Biochemist: A tryptophan on a strand is the most distinctive residue in this site, with helices around it that carry several acidic side chains. The target is a RelE/ParE family toxin of a type II toxin-antitoxin system from Pontibacter, possibly one domain of it. In such systems, a partner antitoxin normally holds the toxin in check. The binder is a nanobody of 121 residues, and both chains are numbered sequentially from their first residue.
Target sequence: MQLGQKEVIWSQKASDEYLATLSYVLEEWGDSAADKFETTIQMQIQRIAQNPQQFPVVSKSKNVRRCVATPHNSLFFRETETQIQILTCFDNRQNPDKLEL
Starting nanobody: QVQLVESGGGLVQAGGSLRLSCAASGYTYSVRTYGWFRQAPGKEREGVAAMSTRVGATLYADSVKGRFTISRDKGKNTVYLQMDSLKPEDTATYYCAAAKHATTFDDFDHWGQGTQVTVSS

Predicted complex (target, then binder):
Amino acid sequence: MQLGQKEVIWSQKASDEYLATLSYVLEEWGDSAADKFETTIQMQIQRIAQNPQQFPVVSKSKNVRRCVATPHNSLFFRETETQIQILTCFDNRQNPDKLEL
Amino acid sequence: QVQLVESGGGLVQAGGSLRLSCAASGYTYSVRTYGWFRQAPGKEREGVAAMSTRVGATLYADSVKGRFTISRDKGKNTVYLQMDSLKPEDTATYYCAAAKHATTFDDFDHWGQGTQVTVSS
Repeated sequence: MQLGQKEVIWSQKASDEYLATLSYVLEEWGDSAADKFETTIQMQIQRIAQNPQQFPVVSKSKNVRRCVATPHNSLFFRETETQIQILTCFDNRQNPDKLEL
Repeated sequence: QVQLVESGGGLVQAGGSLRLSCAASGYTYSVRTYGWFRQAPGKEREGVAAMSTRVGATLYADSVKGRFTISRDKGKNTVYLQMDSLKPEDTATYYCAAAKHATTFDDFDHWGQGTQVTVSS
């Protein structure tokens, strides 16, 4: 147990995006690839919870930071006084203008 | 084999709250998704909520969004369903479920015995 870690909460948007990506990976690449994807995201969530400030700010007004979690996916998140909020699990190949925070 | 045992069901007035618990035991290390389902008399069993054990991503049926919250205590290997703003339509037997991978409610293959929730008007 690590002291001072905030609870990580996934928005419904982020959850839907994550599950869609996981479904795609399962269908195209099978169980082993899906396990690796889940483990990678889990590890990056732990890094965010331990030290959210290691990740660059991409919106100062909304206090949003970006973790490039896999070659194809970024986690955009916000730290509040009590929580880490995962806002989107964004496909990096999309037009950045489609990013809605 | 994973074994799932639900508890916390009961009788509650409309507008009230109830928290269901599911204790998981056995081969739980292969479970990547836990879920809650319900079945009212004369109806098919339907998915209510699900969550990933690895990252905490969630899935909810439209009928319960904003009222029900799935959560998990990793240390106790226990899954919860917090049910707020209950309606008579929520009356059903509630089942805990598990899957290796589930991205929809159709992917679950392990089930508990169920716990009854009755919401009076």
How does the nanobody sit on that surface?

Structural biologist: One caution first: structures and outcomes here are all computed, and none has been measured. In the model, the target's Trp10 meets CDR2 of the nanobody. Val55 lies against Trp10, Tyr18, Ile41 and Gln42 and makes a backbone hydrogen bond to Trp10, while Ala57 touches Trp10, Ser15 and Tyr18. On the acidic side, Arg32 in CDR1 forms salt bridges with the target's Asp35 and Glu38. CDR3 adds His101 and Thr103. This design is the first parent, and each round is compared with the parent of the moment.

Biochemist: Start with Thr58→Ser in CDR2. Thr58 makes backbone hydrogen bonds to the target's Gln12 and Ser15. What does trimming its side chain do?

Structural biologist: Predicted binding is essentially unchanged, so the parent stays. Ser58 keeps both backbone hydrogen bonds. Those come from the main chain, which probably explains why losing one methyl group matters so little.

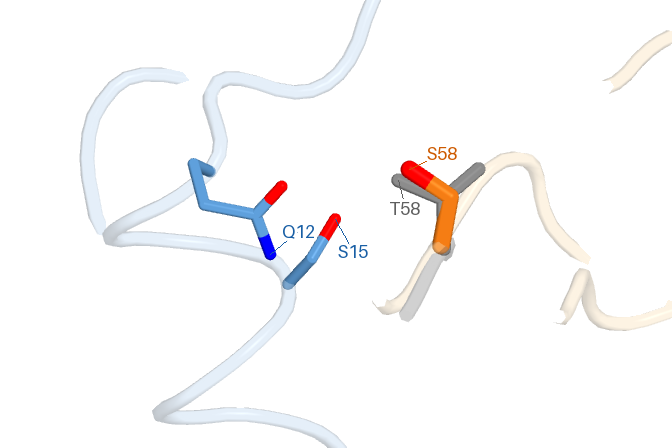
Close-up of Thr58→Ser, with the old side chain in gray, the new one in orange and the target's Gln12 and Ser15 in blue. Each close-up shows one of several predicted models, with close polar atoms joined by dashes; some don't hold up in repeat predictions, and the text doesn't count them.

Biochemist: The next round changes CDR2 more heavily: Arg54→Ala + Val55→Trp + Thr58→Ile. Arg54 hydrogen-bonds to the target's Thr39 and lies along Gln42. Val55 and Thr58 have the contacts already described. How does the trio fare?

Structural biologist: It is far inferior by the score, and the parent is kept. The model no longer settles on a trustworthy placement, so there are no new contacts to read. Trp is much bulkier than Val and may not fit, but the three mutations came together and none can be blamed alone.

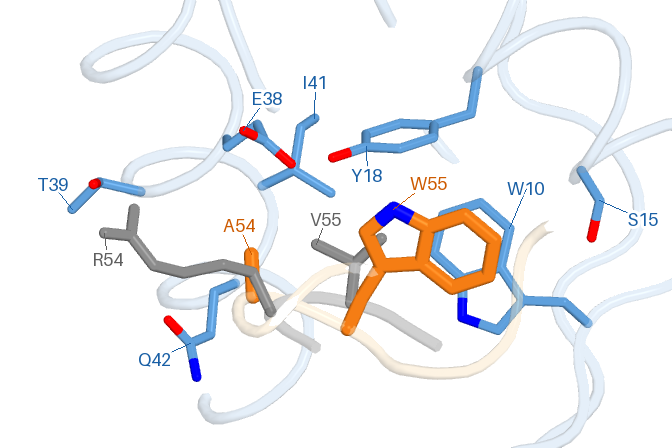
Close-up of Val55→Trp and Arg54→Ala, with the target's Trp10, Ser15, Tyr18, Glu38, Thr39, Ile41 and Gln42.

Biochemist: Then take position 55 alone, with Val55→Leu. Val55 sits among the target's Trp10, Tyr18, Ile41 and Gln42. Does a slightly longer aliphatic chain change anything?

Structural biologist: Hardly: predicted binding stays level, and the parent doesn't change. Leu55 keeps those side-chain neighbors and reaches Glu38 too, but the backbone hydrogen bond to Trp10 is no longer seen. Nearby, Arg54 gains a salt bridge with Glu38, while His101 loses its hydrogen bond to that residue. The gains and losses may simply offset each other.

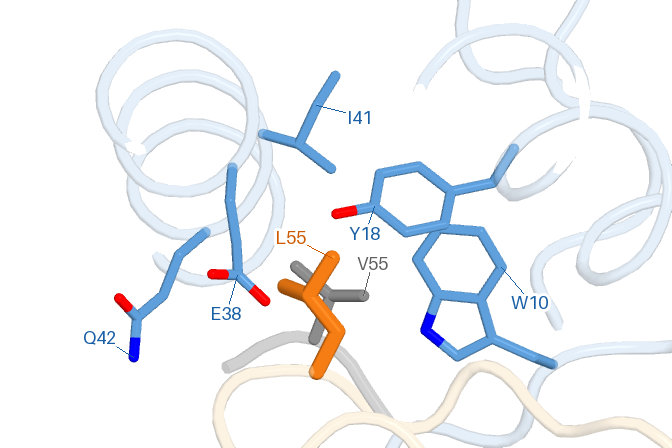
Close-up of Val55→Leu, with the target's Trp10, Tyr18, Glu38, Ile41 and Gln42.

Biochemist: Now a round that spans two loops: Arg54→Ser + Thr58→Ser + His101→Arg. In CDR3, His101 touches the target's Leu26 and hydrogen-bonds to Asp35 and Glu38. Arg54 still has Thr39 and Gln42, and Thr58 its backbone bonds. Where does that land?

Structural biologist: Predicted binding is improved, and this triple mutant becomes the parent. Arg101 now forms salt bridges with the target's Asp31, Asp35 and Glu38 and lies against Leu22. Ser54 keeps only Gln42, and Ser58 keeps its bond to Ser15 but not the one to Gln12. A full positive charge among three acids is a plausible source of the gain, though the round doesn't isolate it.

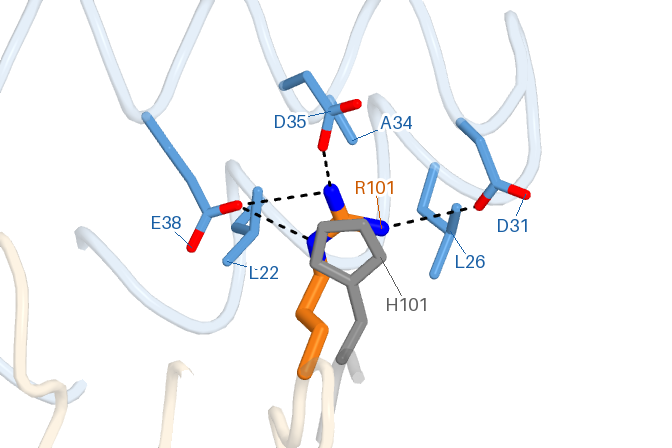
Close-up of His101→Arg, with the target's Leu22, Leu26, Asp31, Ala34, Asp35 and Glu38.

Biochemist: With Ser54 in the parent, the next mutation is Ser54→Leu. That serine in CDR2 touches only the target's Gln42. What does a greasy side chain do there?

Structural biologist: It is superior by the score, and Leu54 is carried forward. It covers Glu38 as well as Gln42, and Arg101 picks up contact with Ala34, although the nanobody's Lys65 lets go of Gln12. Leu offers more nonpolar surface than Ser, which probably lets it cover the carbon portions of those two long side chains.

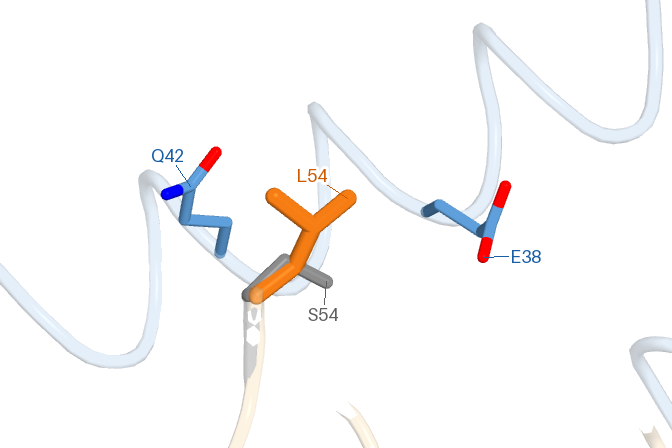
Close-up of Ser54→Leu, with the target's Glu38 and Gln42.

Biochemist: Same position, now Leu54→Phe. Leu54 rests on the target's Glu38 and Gln42. Does an aromatic ring suit the spot?

Structural biologist: The score favors it, with predicted binding improved again, so Phe54 joins the parent. The ring touches Thr39 in addition to Glu38 and Gln42. Arg101 loses its salt bridge with Asp35 but keeps those with Asp31 and Glu38. The larger nonpolar surface likely outweighs that loss.

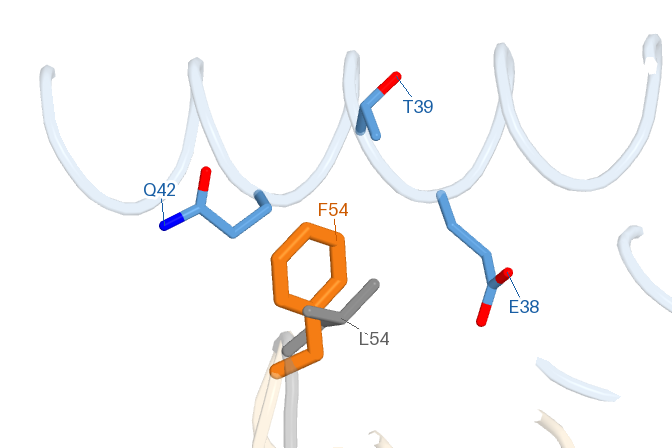
Close-up of Leu54→Phe, with the target's Glu38, Thr39 and Gln42.

Biochemist: The following round is Val55→Phe + Arg101→Trp + Thr103→Gln. Val55 is still in its pocket by Trp10. Arg101 holds Asp31 and Glu38, hydrogen-bonds to the backbone of Asp31, and lies against Leu22, Ala34 and Glu38. Thr103, also in CDR3, touches the target's Leu22 and Ser23. What happens?

Structural biologist: Predicted binding is severely reduced, and the parent stands. No reliable placement emerges, so the new side chains can't be assigned contacts. Swapping Arg101 for Trp removes the charge that pairs with the acids, which may contribute, but the other two mutations are equally under suspicion.

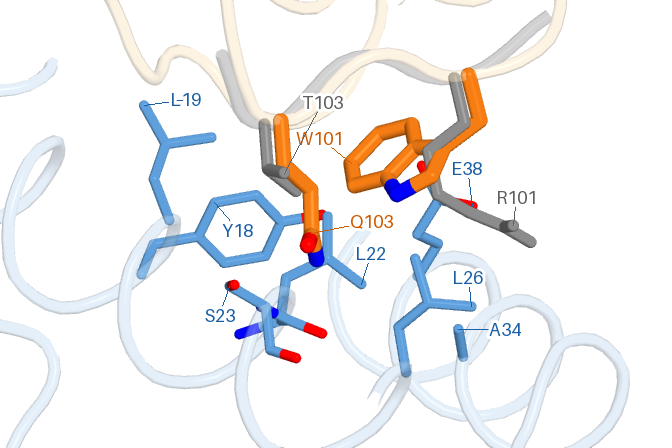
Close-up of Arg101→Trp and Thr103→Gln laid onto the earlier design's pose, with the target's Tyr18, Leu19, Leu22, Ser23, Leu26, Ala34 and Glu38.

Biochemist: Next is a single mutation in CDR3, Ala102→Leu. Ala102 only grazes the target's Leu19. Is there room to fill?

Structural biologist: Apparently not: this one is expected to hurt, and badly, so the parent remains. Leu102 does reach Tyr18, and Arg101 regains Asp35. But Phe54 loses Thr39, Ser58 loses its backbone bond to Gln12, and Arg101 no longer lies against Glu38. The extra bulk probably disturbs its neighbors more than its own contact repays.

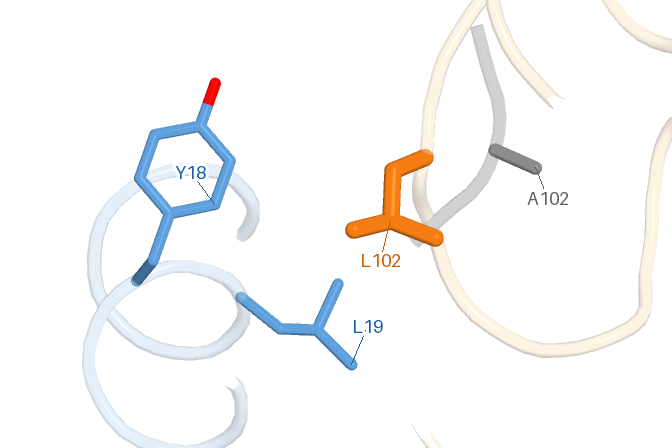
Close-up of Ala102→Leu, with the target's Tyr18 and Leu19.

Biochemist: Another combination: Ala57→Val + Ser58→Trp + Arg101→Ser. Ala57 touches Trp10, Ser15 and Tyr18, Ser58 bonds through its backbone to Gln12 and Ser15, and Arg101 grips the acidic patch. How does it compare with the parent?

Structural biologist: It is far inferior by the score and is set aside. The whole nanobody shifts on the target. Val57 has no lasting contact, Trp58 leans on Leu19 and keeps only the Gln12 bond, and Ser101 reaches just Ser23. Arg32 finds Asp31, yet Val55 loses its backbone bond to Trp10. Ser101 can't supply the lost positive charge, a likely part of the problem, though the round can't apportion the damage.

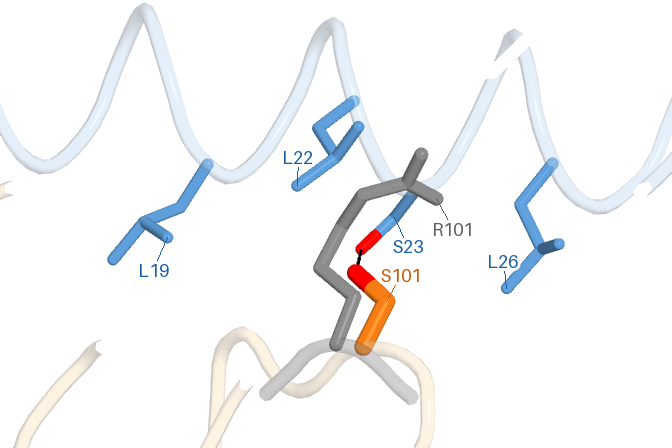
Close-up of Arg101→Ser, with the old binder laid onto the new pose and the target's Leu19, Leu22, Ser23 and Leu26.

Biochemist: Back to one mutation, Val55→Asp. Val55 sits against Trp10, Tyr18, Ile41 and Gln42, with its backbone bonded to Trp10. Can that spot take a charge?

Structural biologist: The prediction says no: binding is expected to be far weaker, and the parent is retained. The model gives no dependable placement for Asp55. A negative charge is a poor match for a largely nonpolar pocket, and here no other mutation shares the blame.

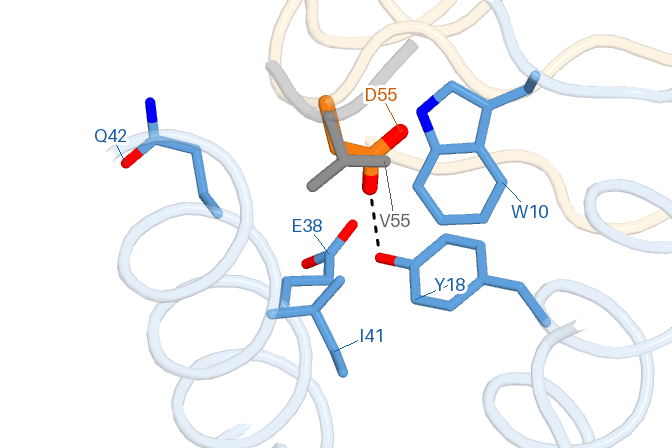
Close-up of Val55→Asp, with the target's Trp10, Tyr18, Glu38, Ile41 and Gln42.

Biochemist: Position 54 again, this time Phe54→His. Phe54 covers Glu38, Thr39 and Gln42. Is another ring enough?

Structural biologist: It isn't, by these predictions; binding is sharply reduced and Phe54 stays. His54 touches only Gln42, even as Arg101 regains its salt bridge with Asp35. His is smaller and more polar than Phe, so it probably covers this surface less well, though the drop looks large for the contacts lost.

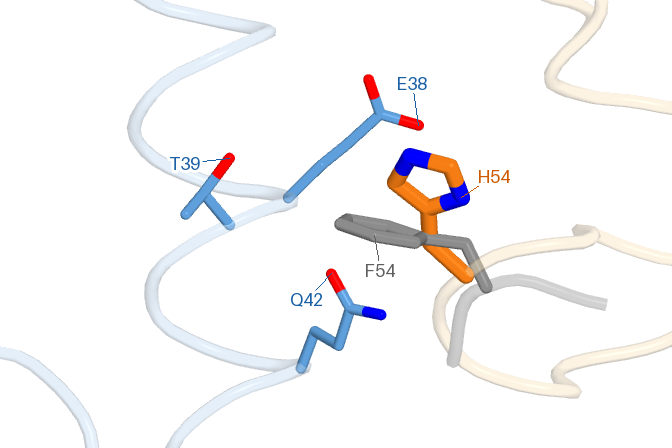
Close-up of Phe54→His, with the target's Glu38, Thr39 and Gln42.

Biochemist: What about Ser58→Thr, which restores the original residue in the current parent? Ser58 makes backbone hydrogen bonds to Gln12 and Ser15.

Structural biologist: The score barely registers it, and the parent keeps Ser58. Thr58 makes the same two backbone bonds. As in the first round, the side chain seems to matter little when it is this small.

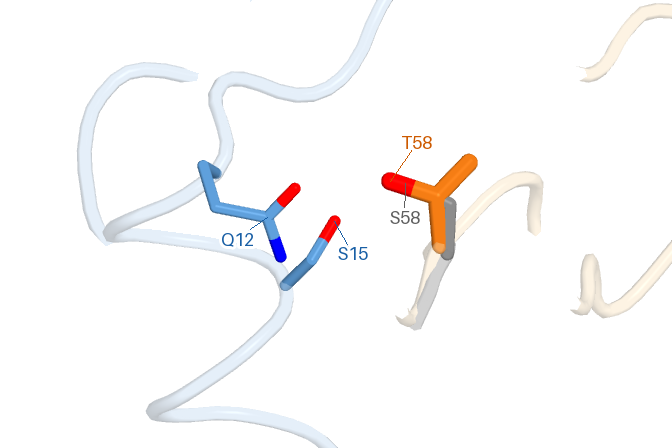
Close-up of Ser58→Thr, with the target's Gln12 and Ser15.

Biochemist: Now three at once: Ala57→Phe + Ala102→Met + Thr103→Val. Ala57 touches Trp10, Ser15 and Tyr18, Ala102 skims Leu19, and Thr103 lies against Leu22 and Ser23. Does more nonpolar surface pay?

Structural biologist: Not here: predicted binding is reduced, plainly though not drastically, and the parent holds. Phe57 adds Leu19 to its contacts, Met102 merely skims Leu19 and Leu22, and Val103 keeps its old neighbors. Ser58 loses its backbone bond to Gln12. Crowding is possible, but the contacts don't single out a culprit.

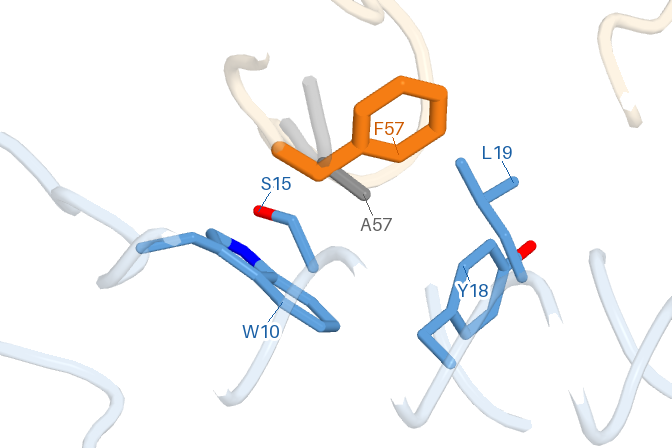
Close-up of Ala57→Phe, with the target's Trp10, Ser15, Tyr18 and Leu19.

Biochemist: At the end of CDR2, consider Leu59→Phe. Leu59 has only marginal contact with Gln12 and Leu19. Does a ring gain anything?

Structural biologist: It makes a firmer contact with Leu19, yet predicted binding is unchanged and the parent stays as it is. The contacts don't explain why the added touch earns nothing; this may simply be the edge of the interface.

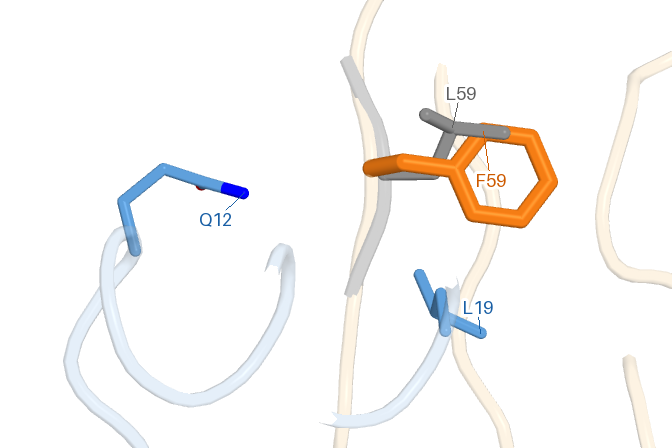
Close-up of Leu59→Phe, with the target's Gln12 and Leu19.

Biochemist: Position 102 returns with Ala102→Thr. Ala102 just brushes Leu19. How is a small polar residue received?

Structural biologist: With indifference: the score is about level, and Ala102 remains in the parent. Thr102 has no lasting contact with the target, while neighboring Thr103 gains Leu19. Thr is smaller than Leu, which may be why it is tolerated here.

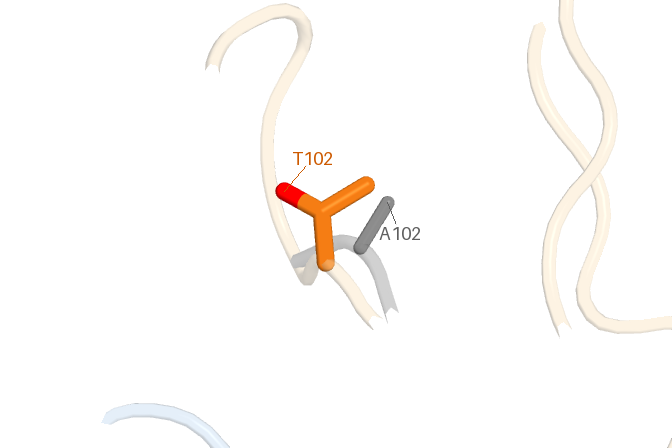
Close-up of Ala102→Thr, with no target residue close enough to be drawn.

Biochemist: Then Phe54→Ser + Ser58→Thr + Asp107→Gly. Phe54 covers Glu38, Thr39 and Gln42, Ser58 has its backbone bonds, and Asp107 in CDR3 has no steady contact with the target. What does the prediction say?

Structural biologist: Binding is expected to suffer badly, and the parent survives. Ser54 hydrogen-bonds to Tyr18 and Glu38 and, through its backbone, to Gln42, but the broad cover of the ring is gone. Arg101 also loses Leu22 and Ala34. Ser58→Thr alone was neutral in this same parent, so suspicion falls on Phe54→Ser, Asp107→Gly or the combination. Losing Phe's nonpolar surface is a likely factor.

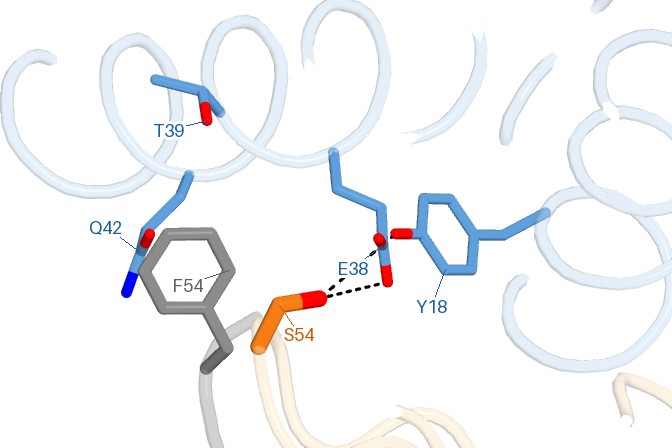
Close-up of Phe54→Ser, with the target's Tyr18, Glu38, Thr39 and Gln42.

Biochemist: Which design is best overall, then?

Structural biologist: The parent that emerged from Leu54→Phe. It differs from the start by Arg54→Phe + Thr58→Ser + His101→Arg, and it is far superior to it by the score, with a confidently predicted interface.
Final nanobody: QVQLVESGGGLVQAGGSLRLSCAASGYTYSVRTYGWFRQAPGKEREGVAAMSTFVGASLYADSVKGRFTISRDKGKNTVYLQMDSLKPEDTATYYCAAAKRATTFDDFDHWGQGTQVTVSS

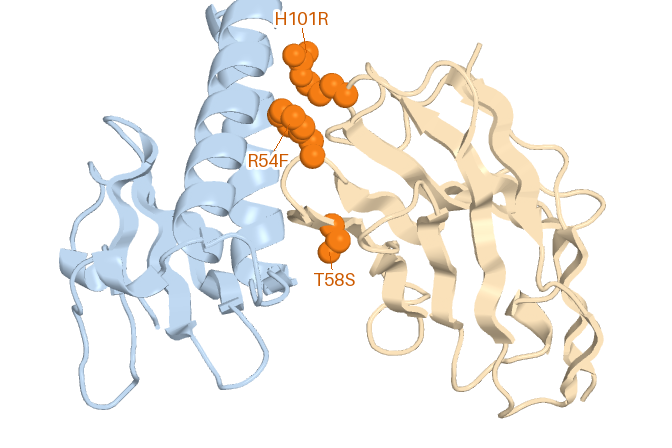
The whole final complex, with the target in pale blue, the binder in pale orange and the side chains that differ from the start as orange spheres.

Biochemist: So what does this target want from a binder?

Structural biologist: The predictions favor a nonpolar CDR2 beside a positively charged CDR3. At 54, a large nonpolar side chain does best over Glu38, Thr39 and Gln42: Leu beats Ser, Phe beats Leu, and His falls well short. At 55, a medium aliphatic residue suits the pocket around Trp10, Tyr18 and Ile41. Val and Leu score alike, Asp is strongly disfavored, and Trp and Phe appear only in failed combinations.

Biochemist: And the remaining positions?

Structural biologist: At 101, Arg is the best choice seen, facing Asp31 and Glu38; Trp and Ser there came only in rounds that failed, so the case is strong but not isolated. Arg32 also pairs with the acids, at Asp35 and Glu38, but was never varied. At 58, Ser and Thr are interchangeable, with the backbone bonding to Gln12 and Ser15. Keep 102 small, since Ala and Thr are equivalent and Leu is costly. Ala57 and Thr103 are best left alone for now, as their replacements were tested only in groups that lost. Above all, avoid putting a negative charge into the Trp10 pocket, or adding bulk merely because a residue seems to have room.